Side-chain substitutions in a nanobody against the ascorbate-specific PTS system EIIB component

The target is the ascorbate-specific PTS system EIIB component from the Terrabacteria group.

Target sequence: MLKVLVACGCGMGSSQLLKKNCSTVLKNLGVEHTVHHTSIDEAKSTAHDYDLIVVGENFVSHLKVKEGTIVVGLKNLMNKKELETKLKESGIV

Starting nanobody, numbered sequentially along the chain: QVQLQESGGGLVQAGGSLRLSCAASGSVLRINNVTWYRQAPGKQREWVATMMKSGRLLYASSVEGRFTLSRDNAKNTVYLQMNSLKPEDTAVYYCNLVEDKVPYWGQGTQVTVSS

In silico complex, binder last:
Amino acid sequence: MLKVLVACGCGMGSSQLLKKNCSTVLKNLGVEHTVHHTSIDEAKSTAHDYDLIVVGENFVSHLKVKEGTIVVGLKNLMNKKELETKLKESGIV
Amino acid sequence: QVQLQESGGGLVQAGGSLRLSCAASGSVLRINNVTWYRQAPGKQREWVATMMKSGRLLYASSVEGRFTLSRDNAKNTVYLQMNSLKPEDTAVYYCNLVEDKVPYWGQGTQVTVSS
């Protein structure tokens, strides 16, 4: 089961939509997952507990992750195709 | 250049087992996510399982509990142990990795499960 953290540095509504879109993409790819959302500040301290981190691309450099954790930076948080493409580029799917 | 070669396919009765191998040149399997896909005739290629670089193992829901990934670093080989095989598992199985955004595929190995 893939452990996913999403963080967007935005209000609760936008984080929930990013969480929903991430779950939709993973479900369509056949990947069992859990998705948690949080603030960027909280993500900095908890990112090490996750397999995949999805953030706005401007925040990628703010995260410190362990080796093997995949970080996806999205230019458009609502773009499910961008997320799918970047997951495939990481080699997890 | 990365070269991948699958082996271990064959004909087996439903309920049987096969072990597929994905062998690579060099140490590329240790430093990359390694993925198994399958493609049945007339269908799109389907994700089966991934061994993450972190050591995490991921399975499609259709194979979880029946298929198991493992690795032998000394042989630079990743294995897919397939148990409790069903006719629906019939497909060509491919191993794949992506290095520097470039995908590398093996030639595939045929698995046929008879009822």
């Amino acid at each position: 089961m893939l452990k996913v953290l999403v963080a967007c540095g935005c209000g609760m509504g936008s984080s929930q939509l990013l969480k929903k879109n991430c779950s939709t993409v993973l479900k369509n790819l056949g990947v069992e997952h859990t998705v948690h959302h949080t603030s960027i500040d909280e993500a900095k301290s908890t990112a090490h507990d996750y397999d995949l981190i999805v953030v706005g691309e401007n925040f990628v450099s703010h995260l410190k992750v362990k080796e093997g954790t995949i970080v996806v930076g999205l230019k458009n948080l609502m773009n499910k195709k961008e997320l799918e493409t970047k997951l495939k580029e990481s080699g997890i799917v | 250049q990365v070269q991948l070669q699958e082996s271990g396919g064959g004909l087996v009765q439903a309920g049987g087992s096969l072990r597929l191998s994905c062998a690579a040149s060099g140490s590329v399997l240790r430093i990359n996510n390694v993925t198994w896909y399958r493609q049945a005739p007339g269908k799109q290629r389907e994700w089966v399982a991934t061994m993450m670089k972190s050591g995490r193992l991921l399975y499609a829901s259709s194979v979880e509990g029946r298929f198991t990934l493992s690795r032998d670093n000394a042989k630079n080989t990743v294995y897919l142990q397939m148990n409790s095989l069903k006719p629906e598992d019939t497909a060509v199985y491919y191993c794949n990795l992506v290095e520097d955004k470039v995908p590398y595929w093996g030639q595939g190995t045929q698995v046929t499960v008879s009822s």

All structures and outcomes here are computed predictions, and none has been tested by experiment.

Round 1. The starting nanobody is the first baseline, and the substitution is S54Y in its CDR2 loop, where serine rests against target G68. Predicted binding is weaker. The tyrosine keeps that contact and also packs against and hydrogen bonds to target E67, so the added contacts do not explain the result. S54 stays.

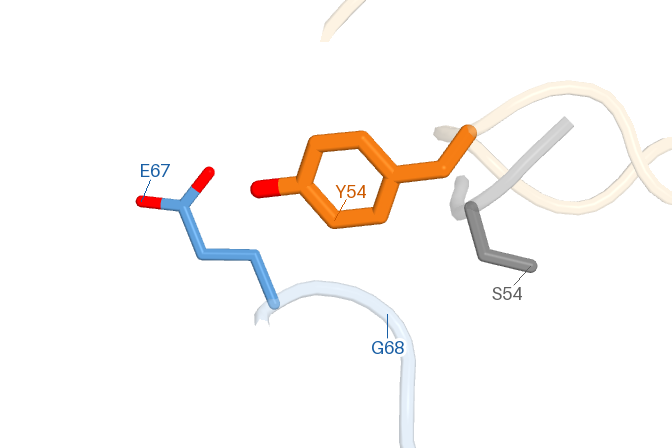
S54Y near target E67 and G68, with the old side chain gray, the new one orange and target residues blue, as in all the close-ups. The close-ups each come from a single predicted structure, whose polar contacts are dashed; the description keeps to bonds found in a majority of the models.

Round 2. T35F replaces a CDR1 threonine that hydrogen bonds to the backbone of target G91. The variant ranks far lower and is dropped. It has no reliable bound pose, so its contacts cannot be read. Phenylalanine lacks the hydroxyl and may be too large to sit so near the target backbone.

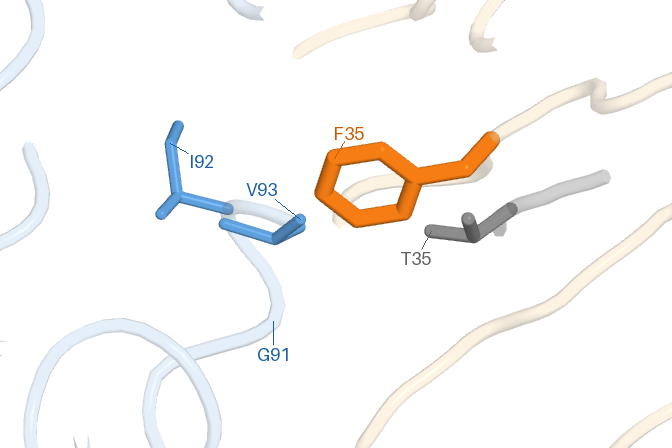
T35F beside target G91, I92 and V93.

Round 3. T50I and S54L come together in CDR2. T50 packs against target I92 and hydrogen bonds to its backbone, while S54 touches target G68. Predicted affinity falls sharply, and the baseline stands. The nanobody cannot be placed with confidence. Both substitutions remove a hydroxyl, and the one on T50 may matter, but their effects cannot be separated.

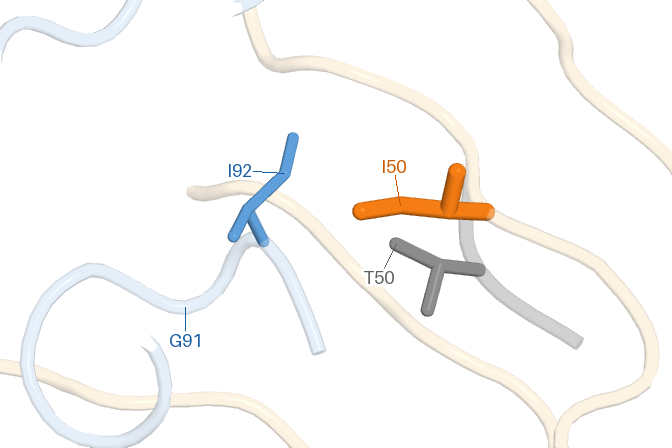
T50I with target G91 and I92.

Round 4. L58K puts a lysine where a CDR2 leucine lies against target L2. This is expected to be a much weaker binder, so leucine remains. No dependable pose emerges. A likely reason is that a charged group is a poor partner for a hydrophobic contact, where it may have to shed water.

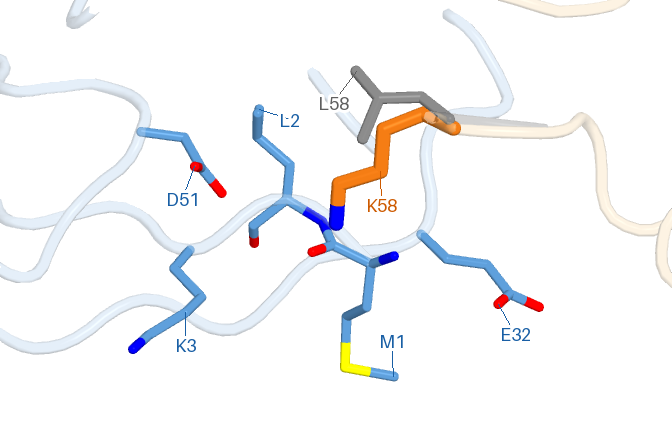
L58K laid onto the baseline pose, near target M1, L2, K3, E32 and D51.

Round 5. N33R changes a CDR1 asparagine that touches target G91 and hydrogen bonds to the backbone of target S90. The design ranks lower and is not kept. Arginine preserves the hydrogen bond and reaches target I70, but binder S54 and V98 lose their packing against target G68 and G91, respectively. Binder R56 also comes up against the positively charged target K3. The longer side chain may be accommodated at its neighbors' expense.

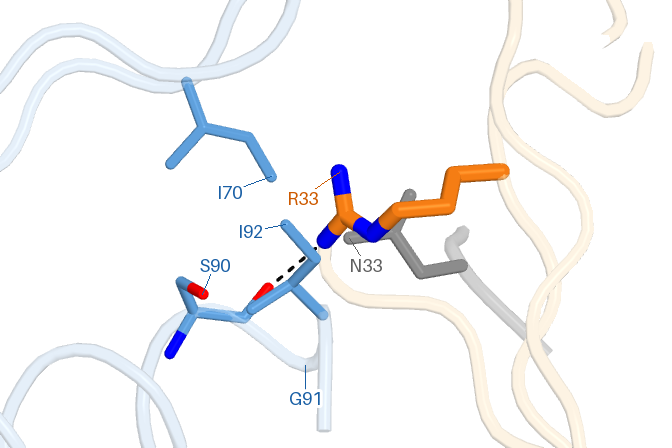
N33R among target I70, S90, G91 and I92.

Round 6. N33T is paired with R56F. N33 contacts target S90 and G91, while R56 in CDR2 forms a salt bridge with target D51 and a hydrogen bond to the backbone of target M1. Predicted binding is far weaker, and neither substitution is retained. The pose is uncertain. Phenylalanine cannot make arginine's polar interactions, a plausible cost, though N33T may contribute.

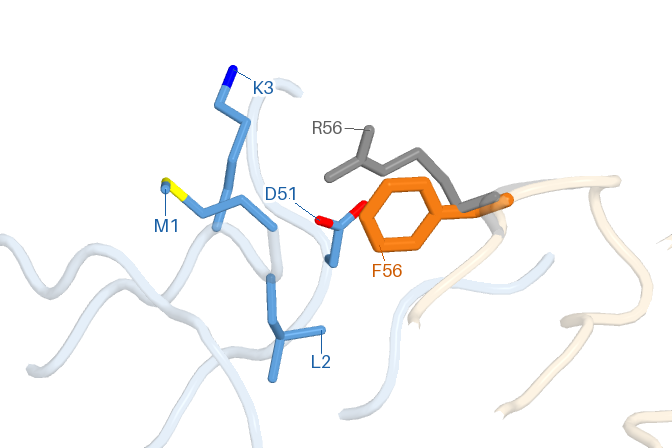
R56F overlaid on the baseline pose, with target M1, L2, K3 and D51.

Round 7. S54Q lengthens the side chain that sits against target G68. Predicted affinity falls, leaving the baseline unchanged. Glutamine only grazes target D51 and E67. Taken with the tyrosine result, this suggests that a small residue suits position 54 better than a larger one, even a polar one.

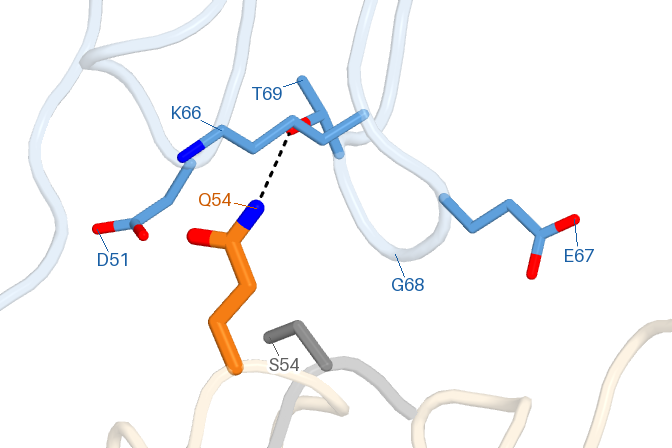
S54Q near target D51 and the stretch from K66 to T69.

Round 8. T50I and L58Y alter the residues that contact target I92 and L2, respectively. The pair ranks far below the baseline and is discarded. Without a trustworthy pose, the cause remains open: it could be the missing threonine hydroxyl, the bulk of tyrosine, or both.

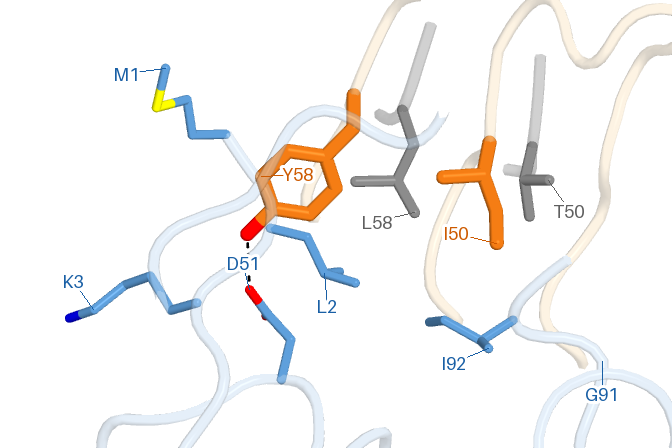
L58Y and T50I with target M1, L2, K3, D51, G91 and I92.

Round 9. N33D introduces a negative charge beside target S90 and G91, and L58Q replaces the leucine against target L2 with an amide side chain. A much weaker binder is expected, so the baseline holds. The bound arrangement is unresolved. Aspartate loses asparagine's side-chain hydrogen bond donor and glutamine is less hydrophobic than leucine, and either could be responsible.

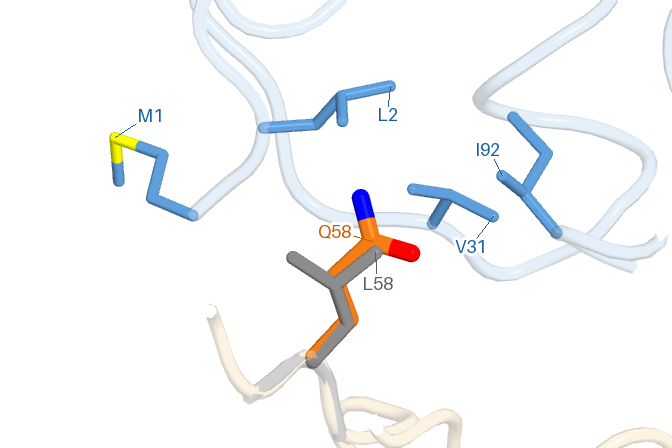
L58Q laid onto the baseline pose, beside target M1, L2, V31 and I92.

Round 10. K101R and P103E both lie in CDR3. K101 only brushes target E89, and P103 has no consistent target contact. Predicted affinity rises, and this design becomes the baseline. R101 packs against target E89 and forms a salt bridge with it, while E103 forms one with target K88. The pose also shifts: binder T35 now rests on target V93, and framework residue Q44 hydrogen bonds to the backbone of target K27 and N28. Binder N33, T35 and Y37 give up their hydrogen bonds to the target backbone at S90, G91 and V93. Matching the adjacent, opposite charges on the target helix probably helps outweigh those losses, though neither substitution can be credited alone.

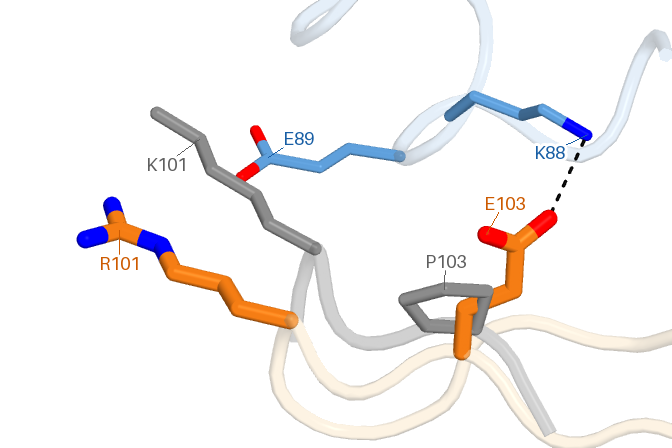
K101R and P103E with target K88 and E89, the old binder laid onto the new pose.

Round 11. S54T and R56L are made on the new baseline, where S54 lies against target E67 and R56 still pairs with target D51. Predicted binding is much weaker, and both are rejected. No pose is reliable enough to inspect. Leucine cannot form the salt bridge, which may explain the drop, but threonine's extra methyl group could also play a part.

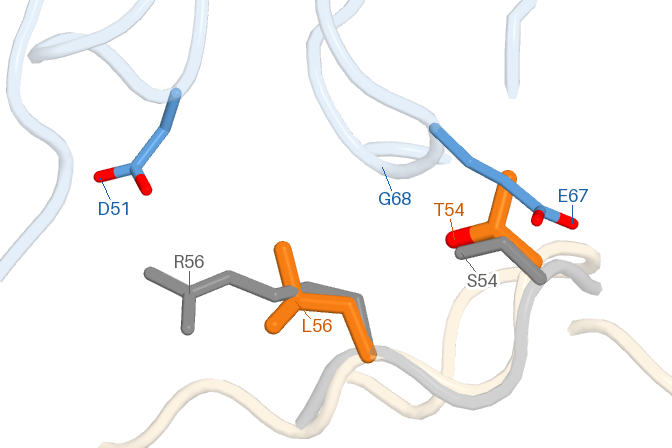
R56L and S54T overlaid on the baseline pose, with target D51, E67 and G68.

Round 12. M52Y replaces a CDR2 methionine nestled against target I70 and I92, and E103D shortens the partner of target K88. The variant ranks far lower and is set aside. Its placement is uncertain. A rigid ring may fit the isoleucines less well than flexible methionine does, or aspartate may fall short of the lysine.

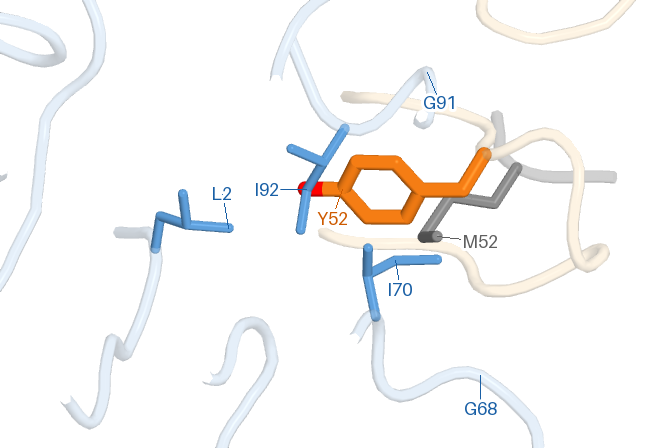
M52Y among target L2, G68, I70, G91 and I92.

Round 13. L58Q now appears alone, at a leucine that packs against target D51 and I92 in the current pose. Predicted affinity falls steeply, so L58 stays. No convincing complex is found. As with lysine in round 4, a single polar replacement is enough, which suggests that this position needs a nonpolar surface.

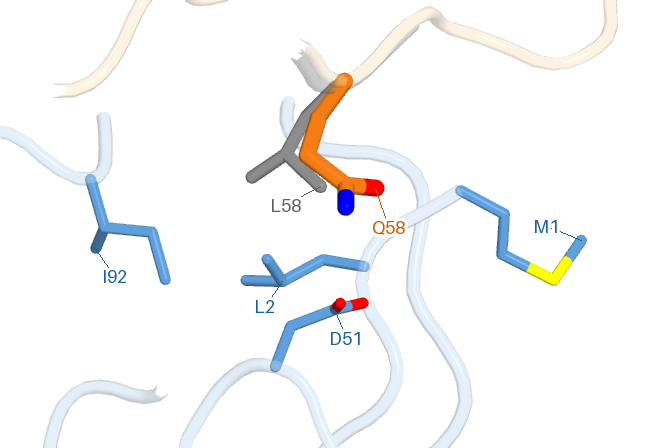
L58Q laid onto the baseline pose, near target M1, L2, D51 and I92.

Round 14. L58I changes the branching of the residue against target D51 and I92, while E103P restores proline in place of the glutamate paired with target K88. The result ranks far lower and is not carried forward. Isoleucine contacts target L2, and proline finds no lasting partner. The pose shifts, restoring the original hydrogen bonds of binder N33, T35 and Y37 while losing the Q44 and T35 contacts gained in round 10. This fits a role for E103 in holding the newer pose, although L58I may share responsibility.

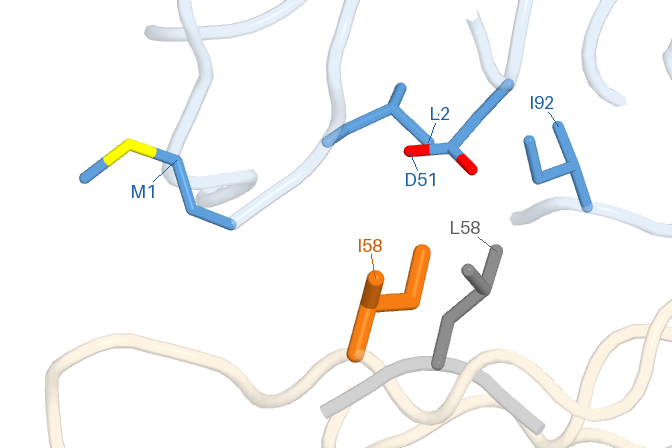
L58I with target M1, L2, D51 and I92.

Round 15. L57T changes a CDR2 leucine that makes no persistent contact with the target. Predicted binding is stronger, and T57 joins R101 and E103 in the baseline. Threonine has no regular target partner either, so direct contacts do not explain the gain. An indirect effect on neighboring binder residues R56 and L58 is possible.

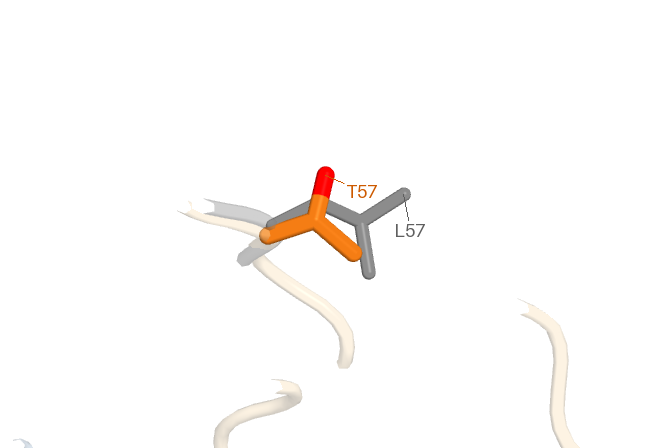
L57T, with no target residue close enough to be drawn.

Round 16. R56H comes with Y59L. In this baseline, R56 pairs with target D51, packs against and hydrogen bonds to the backbone of target G68, and lies near the like charge of target K66. Y59 shares a backbone-to-backbone hydrogen bond with target M1. The variant is expected to be a far weaker binder and is dropped. Histidine hydrogen bonds to target D51 and the M1 backbone without a salt bridge, and leucine scarcely reaches target G30. The pose shifts, recovering some starting contacts but losing the Q44 hydrogen bonds and the packing of binder T35. The lost charge pair and the lost Y59 contact are both plausible causes.

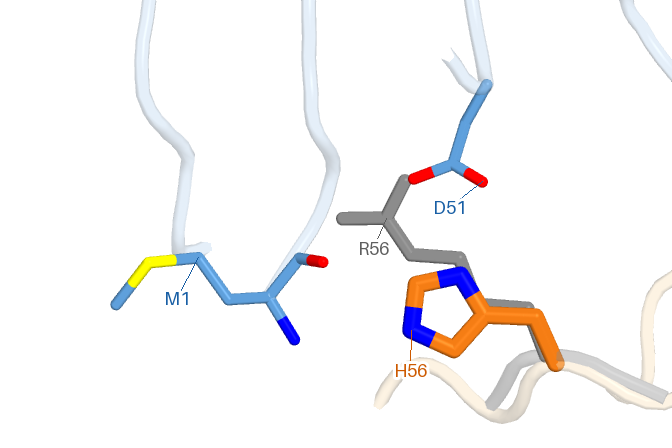
R56H with target M1 and D51, the old binder laid onto the new pose.

Round 17. T35R replaces the threonine resting on target V93, and R56W replaces the arginine that engages target D51 and G68. Predicted binding is far weaker, and the baseline is retained. The complex has no well-defined pose. Arginine may crowd position 35, as phenylalanine may have done, while tryptophan offers D51 no opposite charge.

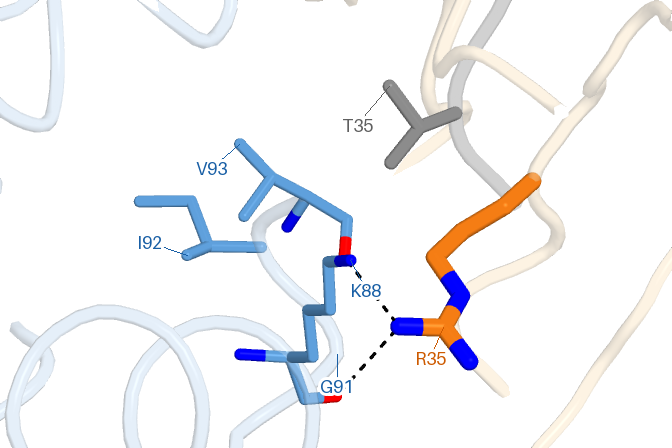
T35R near target K88, G91, I92 and V93.

Round 18. T50M changes the threonine hydrogen bonded to the backbone of target I92, and R56L changes the arginine paired with target D51. This design ranks much lower and is also left behind. Its binding geometry is uncertain. Both substitutions trade a polar group with a specific partner for a nonpolar one, so either might account for the loss.

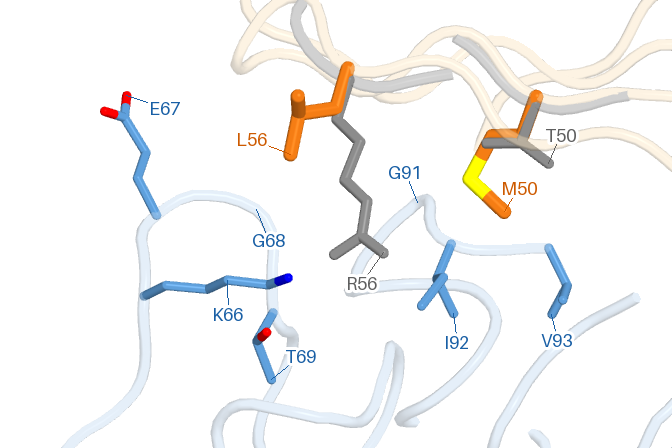
R56L and T50M overlaid on the baseline pose, with target K66 to T69 and G91 to V93.

Round 19. N33D alters the asparagine lying against target G91, and R101Y alters the arginine paired with target E89. Predicted affinity falls a long way, so the baseline stands. No pose can be assigned with confidence. Tyrosine cannot keep the salt bridge, but aspartate may also be unwelcome near the target's backbone carbonyls.

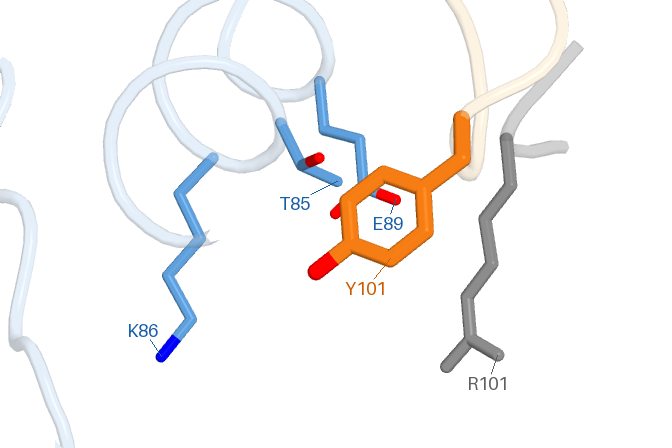
R101Y laid onto the baseline pose, beside target T85, K86 and E89.

The best design is the one from round 15, carrying L57T, K101R and P103E. It ranks far higher than the starting nanobody, and its interface is predicted with confidence.

Final sequence: QVQLQESGGGLVQAGGSLRLSCAASGSVLRINNVTWYRQAPGKQREWVATMMKSGRTLYASSVEGRFTLSRDNAKNTVYLQMNSLKPEDTAVYYCNLVEDRVEYWGQGTQVTVSS

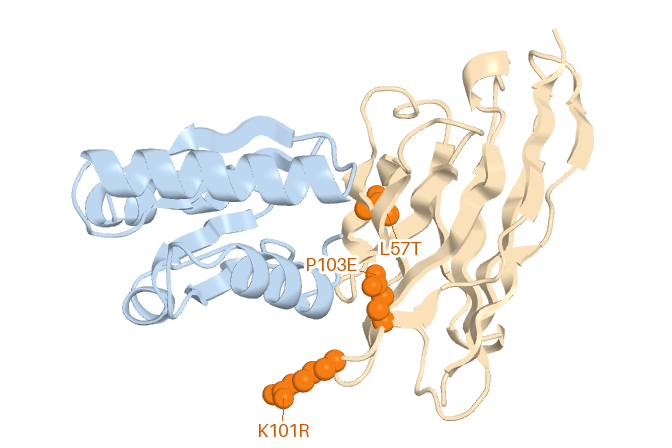
The whole final complex, with the target pale blue, the binder pale orange and the side chains changed by L57T, K101R and P103E as orange spheres.

The predictions favor a binder whose CDR3 complements the charges on the target helix, with arginine at 101 facing target E89 and glutamate at 103 facing target K88. The evidence supports these as a pair. Binder N96 and V98 contact the same patch, and Q44 reaches the backbone of target K27 and N28.

In CDR2, the clearest preference is for hydrophobic leucine at 58, against target D51 and I92. A small serine is favored at 54, and threonine is preferred to leucine at 57 for reasons the contacts do not reveal. The best design also keeps a hydroxyl at 50 for the backbone of target I92, a flexible methionine at 52 against target I70 and I92, and a positive arginine at 56 for target D51. These last preferences are less certain, because those positions change only alongside others.

The predictions argue against polar or charged residues at 58, larger side chains at 54, arginine at 33, and bulk at 35, where a compact threonine meets target V93. Extra contacts alone are a poor guide, since S54Y and N33R both reach new target residues and still rank lower.